Biochemist: The target is a hemerythrin-like domain-containing protein from Burkholderiales.

Target sequence: MPLQFWLSKISSGATYMDALHQDAVKVLLHLSTAVDREFHEGYNLLLRKVERVFRAEEQWMEEISFPELPHHREQHAQLLRTLYHGQSHINKGDTQFGRNIVEKLLPEWLILHGSTMDSALSRQLRITTLAI

Starting binder: LIEDLKIQIKAIKKIIRFFKDKLKEGKKKGDEEDIKLYKERIKYLERLLKRVEKELKEEEEIEKKLQ

Predicted starting complex, target first:
Amino acid sequence: MPLQFWLSKISSGATYMDALHQDAVKVLLHLSTAVDREFHEGYNLLLRKVERVFRAEEQWMEEISFPELPHHREQHAQLLRTLYHGQSHINKGDTQFGRNIVEKLLPEWLILHGSTMDSALSRQLRITTLAI
Amino acid sequence: LIEDLKIQIKAIKKIIRFFKDKLKEGKKKGDEEDIKLYKERIKYLERLLKRVEKELKEEEEIEKKLQ
Repeated sequence: MPLQFWLSKISSGATYMDALHQDAVKVLLHLSTAVDREFHEGYNLLLRKVERVFRAEEQWMEEISFPELPHHREQHAQLLRTLYHGQSHINKGDTQFGRNIVEKLLPEWLILHGSTMDSALSRQLRITTLAI
Repeated sequence: LIEDLKIQIKAIKKIIRFFKDKLKEGKKKGDEEDIKLYKERIKYLERLLKRVEKELKEEEEIEKKLQ
């Protein structure tokens, strides 16, 4: 019963977040085929979308008292700092550095972040069950 | 939970490899600012990896007792 209620709250928030993530993924896919002129602007657009997604995600996590929110904020900050670093390289003409981030780093980061969220939810479920 | 921790470990190792490769590139170019950044990222990720590996071991022990 508490599990079902908790999952319901997570599911509705996850649906909203899925729409925002799908929008960002469309930009990622376009970047993989973009010429350098388009890549620079597309990378900046991706960065703005990531900032928006992270802000919305943190707000949602606050509303539901998501477990380990500080860890999720740290992961968001770490990625954003890396993306700003990549932007600096692109601005100096090193577009390939930005392509490496988009193609090699970002997919693995997304896997890490999603699985970190999943494990935090699993631990909260166990705590809830034991509190009976 | 165990599967999520295993997924995290794999991803962390791949991200560490990414930054180690960038560190090599930075050292070749003599880019001291990049070198400092990559070393800091690797240090953070190695600490995180150790923490997640410890969590995995603890969860495997819990699962074993419930069997």

Structural biologist: Every structure and binding outcome we discuss is a computed prediction, not a measurement.

Biochemist: The first candidate is E59L. The binder's Glu59 forms a salt bridge with target Arg126. What happens?

Structural biologist: The substitution is predicted to be severely damaging, so the starting binder remains the current lead. No reliable complex emerges, perhaps because leucine cannot pair with arginine's charge.

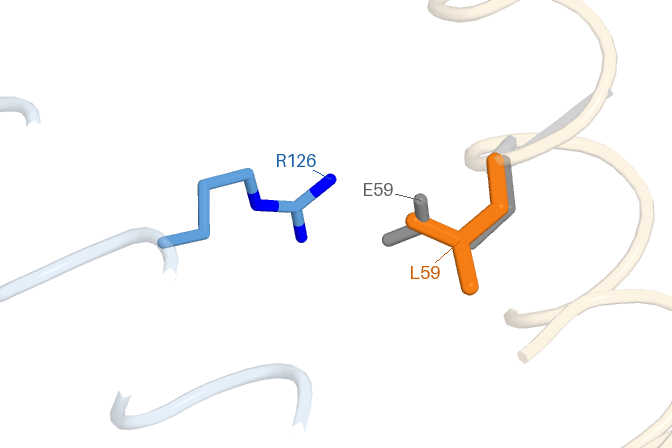
E59L overlaid on the earlier pose near Arg126, with the old side chain gray, the new one orange and target residues blue. Dashes in these pictures mark polar contacts in a single prediction; some don't hold up in repeat predictions, and the text doesn't count them.

Biochemist: What about L1S/D34S? Leu1 rests on target Ser119 and Ser122, and Asp34 hydrogen-bonds to target His85 and His89.

Structural biologist: The predicted effect is strongly negative, and the binder's placement becomes uncertain. Serine offers less packing surface than leucine and lacks aspartate's charge, so either substitution could be responsible.

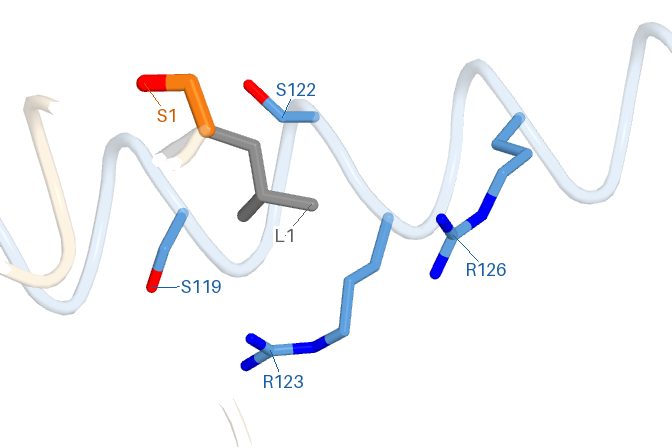
L1S overlaid on the earlier pose near target Ser119 and Ser122.

Biochemist: And A11G/K29Q? Ala11 sits against target Leu112, while Lys29 has no steady partner.

Structural biologist: That is expected to hurt badly. There is no trustworthy pose to inspect, but glycine may remove packing and loosen the binder's first helix.

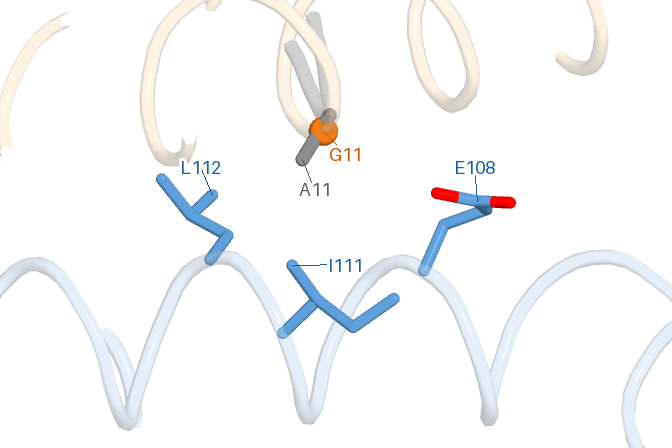
A11G overlaid on the earlier pose near target Glu108, Ile111 and Leu112.

Biochemist: Tyr38 leans on target Phe97. How does Y38F fare?

Structural biologist: It is predicted to be advantageous and becomes the current lead. Phe38 keeps the same partner, so the contacts alone don't explain the gain. Possibly this nonpolar spot suits a ring without a hydroxyl to bury.

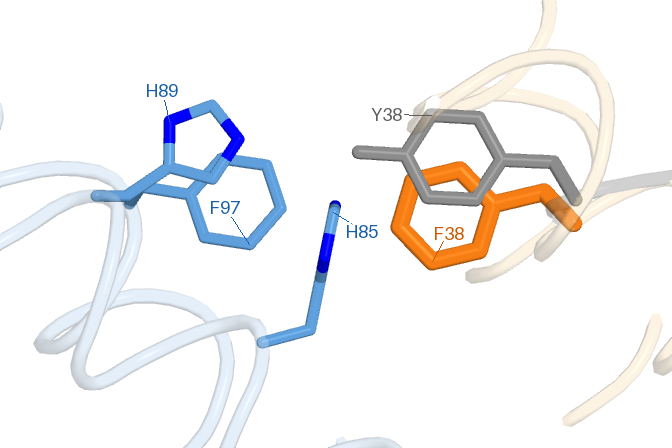
Y38F beside target His85, His89 and Phe97.

Biochemist: Next is L5W/I15F. Leu5 grazes target Ser119 and Arg123, while Ile15 nestles among target Leu105, Glu108, Trp109 and Leu112.

Structural biologist: The pair is predicted to be very damaging. Trp5 lies against Arg123 and Phe15 keeps the same neighbors, while binder Asp4 loses its packing against target Asp118. New hydrogen bonds to target Ser115 and His71 apparently don't compensate. The larger rings may disturb how the helix sits.

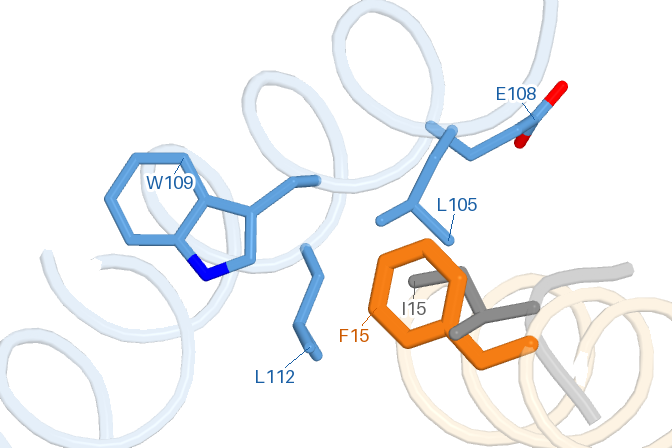
I15F among target Leu105, Glu108, Trp109 and Leu112.

Biochemist: Asp4 touches the target's Ser119 and its similarly charged Asp118. What does D4L do?

Structural biologist: It is predicted to be tolerated, without displacing the current lead. Leu4 contacts target Ser115, Asp118 and Ser119, but binder Leu1 loses target Ser122, which may offset any relief from repulsion.

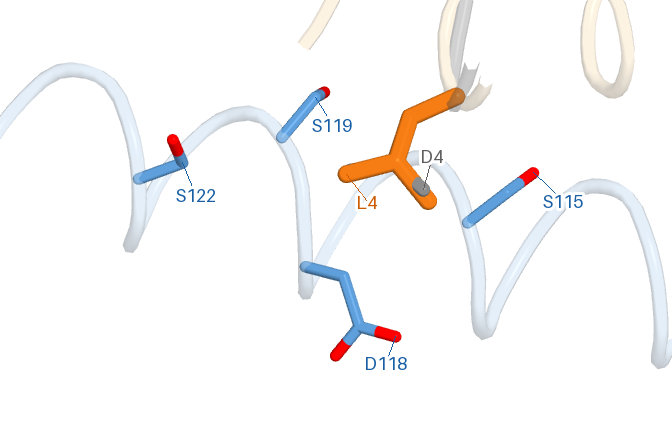
D4L near target Ser115, Asp118 and Ser119.

Biochemist: How about K29Q/E40S? In the current lead, Lys29 forms a salt bridge with target Asp94, as Glu40 does with target Arg81.

Structural biologist: The predicted effect is neutral, and neither substitution is kept. Both bridges disappear, suggesting they contribute little, as is common for charge pairs exposed to water.

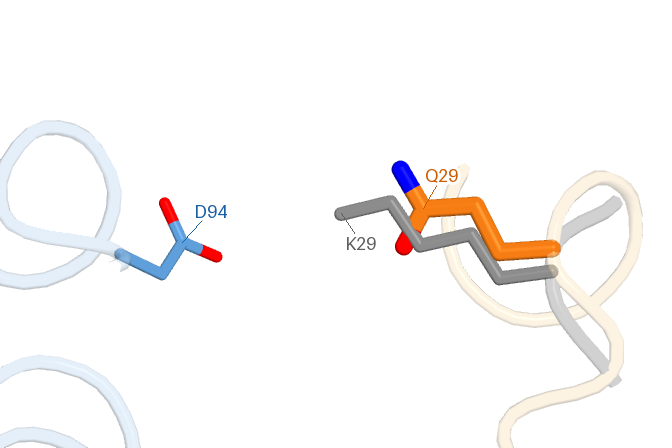
K29Q beside target Asp94.

Biochemist: And F19R/Y44H? Phe19 meets target Thr82 and Leu105, and Tyr44 meets target Glu74.

Structural biologist: These are expected to hurt greatly, leaving no dependable binding geometry. Putting a charge against Leu105 is a plausible cause, though the smaller ring at position 44 may contribute.

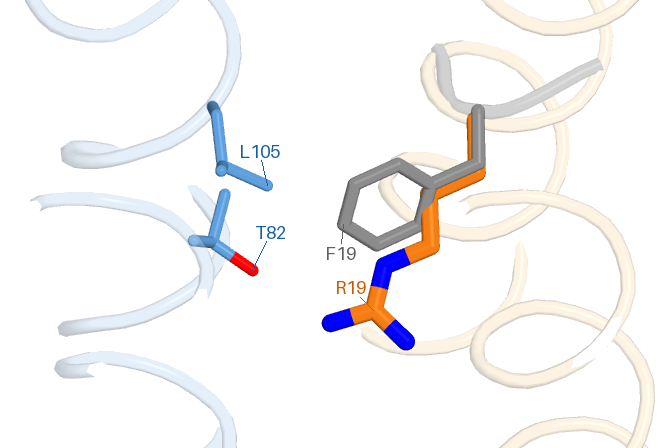
F19R overlaid on the earlier pose near target Thr82 and Leu105.

Biochemist: Consider K14R/R51N. Lys14 packs against target Glu108 and pairs with its charge, while Arg51 only brushes target His71.

Structural biologist: Little change is predicted, so the current lead stays. Arg14 preserves the packing and salt bridge, and Asn51 has no lasting contact. Either positive side chain seems to serve at position 14.

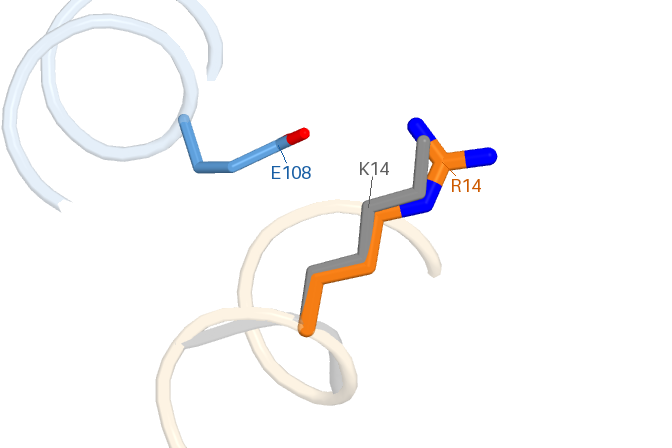
K14R beside target Glu108.

Biochemist: What about K14L/I15L? That alters the same lysine, plus the isoleucine lying against target Leu105, Glu108, Trp109 and Leu112.

Structural biologist: The predicted effect is sharply negative, with no convincing pose. Leu14 cannot form the salt bridge, and the different branching of Leu15 may fit poorly. Their effects can't be separated here.

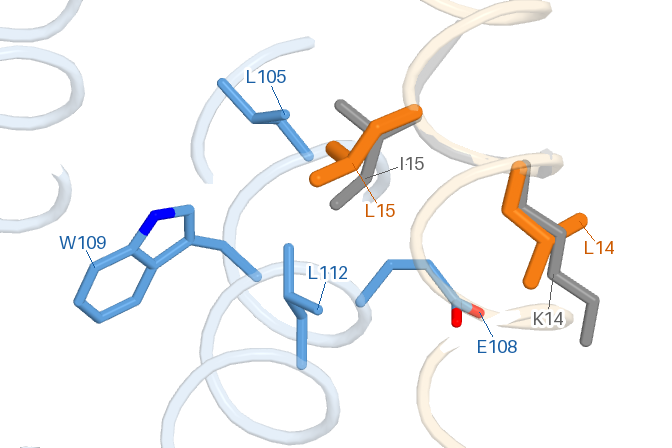
K14L/I15L overlaid on the earlier pose near target Leu105, Glu108, Trp109 and Leu112.

Biochemist: And L5W/A11M? Leu5 skims target Ser119 and Arg123, and Ala11 contacts target Leu112.

Structural biologist: This candidate is predicted to be damaging. Trp5 rests on Ser119, and Met11 spreads across target Glu108, Ile111 and Leu112. However, binder Lys14 loses its bridge to Glu108, and Leu1 and Asp4 lose some packing. Methionine may crowd the lysine aside.

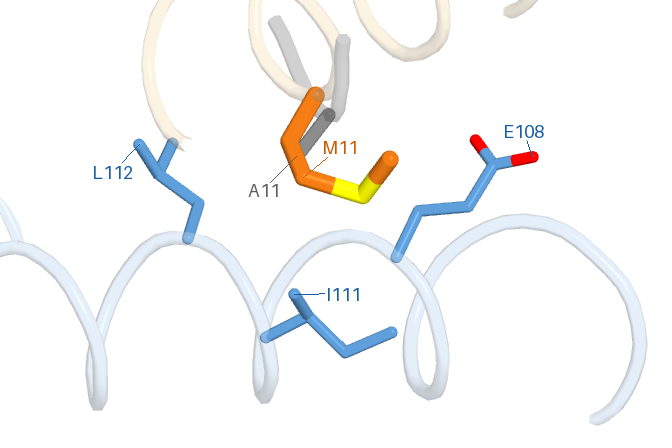
A11M near target Glu108, Ile111 and Leu112.

Biochemist: Next is L1I/R41N. Leu1 touches target Ser119, Ser122 and Arg123. Arg41 hydrogen-bonds to target Gln78 and Thr82, close to target Arg81.

Structural biologist: The pair is expected to help, and joins Y38F in the current lead. Ile1 keeps Ser122 and Arg123, and Asn41 keeps the bond to Thr82. Binder Phe19 shifts from Thr82 to Gln78, while Asp34 and Leu48 gain packing against target Phe97 and Leu112, respectively. Removing repulsion near Arg81 may let the second helix settle closer, although Ile1 could share the credit.

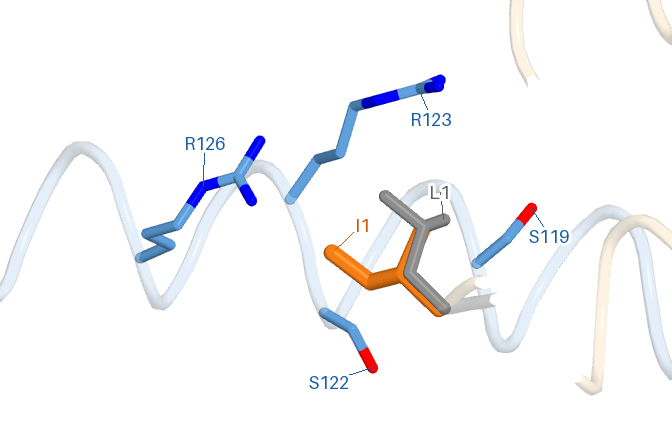
L1I near target Ser119, Ser122 and Arg123.

Biochemist: Glu33 makes only glancing contact with target His85. What happens with E33G?

Structural biologist: It is predicted to be tolerated but isn't carried forward. Gly33 remains marginally in contact, so the glutamate probably adds little.

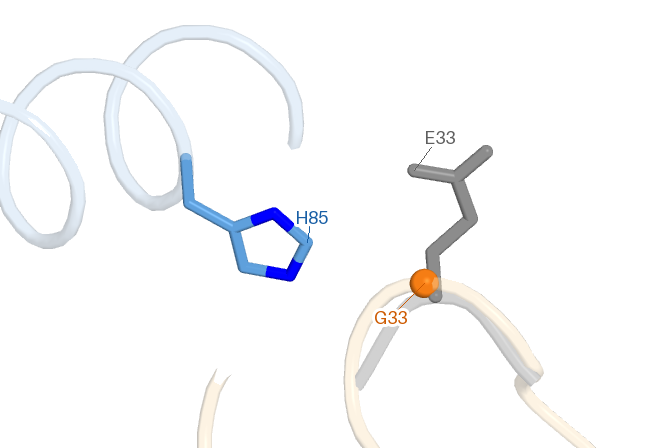
E33G beside target His85.

Biochemist: And K22G/E59S? Lys22 rests on target Asn100, and Glu59 now bridges to target Arg123 and Arg126.

Structural biologist: The predicted effect is negative. Neither new residue holds a contact, binder Leu48 leaves target Leu112, and Phe19 slips back to target Thr82. Lost charge pairing would fit the E59L result, though glycine may also weaken the helix.

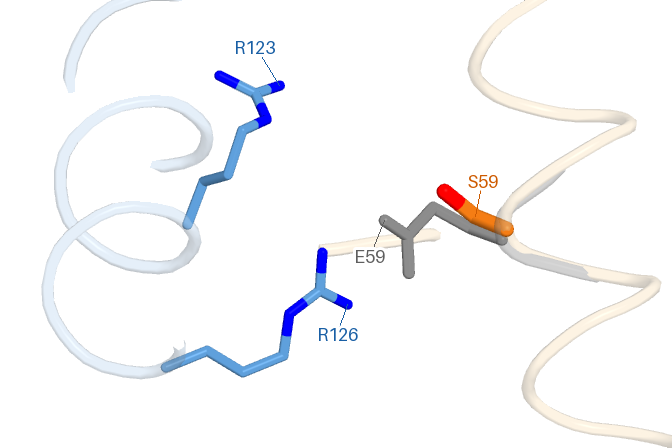
E59S near target Arg123 and Arg126.

Biochemist: Back at Glu33, on the fringe of target His85, what does E33P do?

Structural biologist: It is expected to make little difference, and the current lead stands. Pro33 still grazes His85, and binder Phe19 regains target Thr82. Proline is often accommodated near the start of a helix, which may apply here.

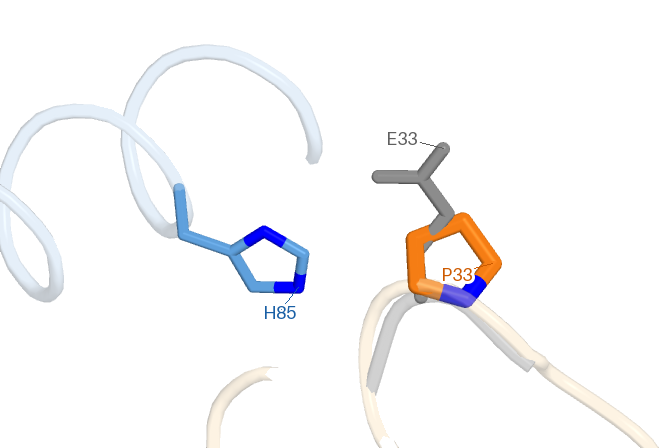
E33P beside target His85.

Biochemist: How about I1Y/D34S? Ile1 lies against target Ser122 and Arg123. Asp34 hydrogen-bonds to target His85 and His89 and touches Phe97.

Structural biologist: That is predicted to be highly damaging. Tyr1 merely skims target Arg126, and Ser34 keeps only the His85 bond. Binder Asp31 picks up His89, but Asp4 and Lys22 lose packing. Both candidates containing D34S fare badly, which suggests the aspartate matters, yet both also alter position 1.

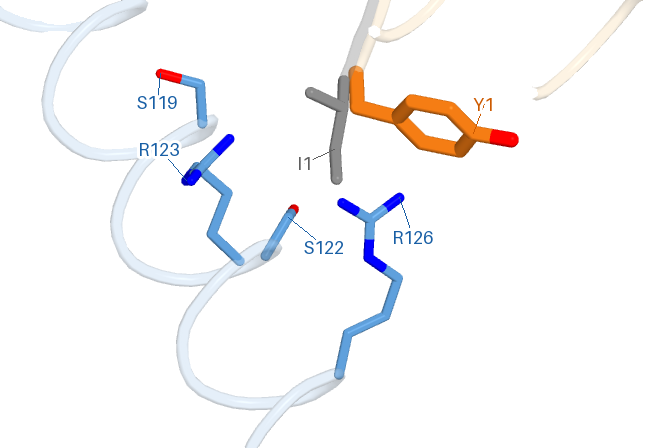
I1Y near target Ser122, Arg123 and Arg126.

Biochemist: Which design comes out best overall?

Structural biologist: The one carrying L1I/Y38F/R41N, whose predicted advantage over the start is large and whose interface is confidently modelled.

Final binder: IIEDLKIQIKAIKKIIRFFKDKLKEGKKKGDEEDIKLFKENIKYLERLLKRVEKELKEEEEIEKKLQ

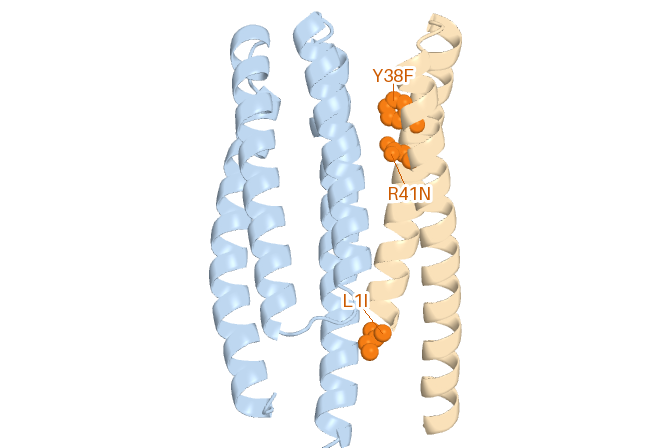
The final complex, with the target pale blue, the binder pale orange and the L1I/Y38F/R41N side chains as orange spheres.

Biochemist: So what does this target want from a binder?

Structural biologist: The predictions favor a closely fitted nonpolar face on the first helix, with Ala11, Ile12, Ile15, Phe18 and Phe19 covering the target around Leu105 and Leu112. Beside it, they favor lysine or arginine at position 14 for target Glu108.

On the second helix, they favor Phe38 against target Phe97, Glu59 facing target Arg123 and Arg126, and probably Asp34 at target His85 and His89. A neutral Asn41 at target Thr82 is favored together with Ile1 at the binder's tip. Positions 4, 29, 33, 40 and 51 appear more forgiving.

They argue against removing the negative charge at position 59. Less certainly, because the substitutions come in pairs, they also disfavor serine or tyrosine at 1, tryptophan at 5, glycine or methionine at 11, reshaping Ile15, and putting a charge at 19.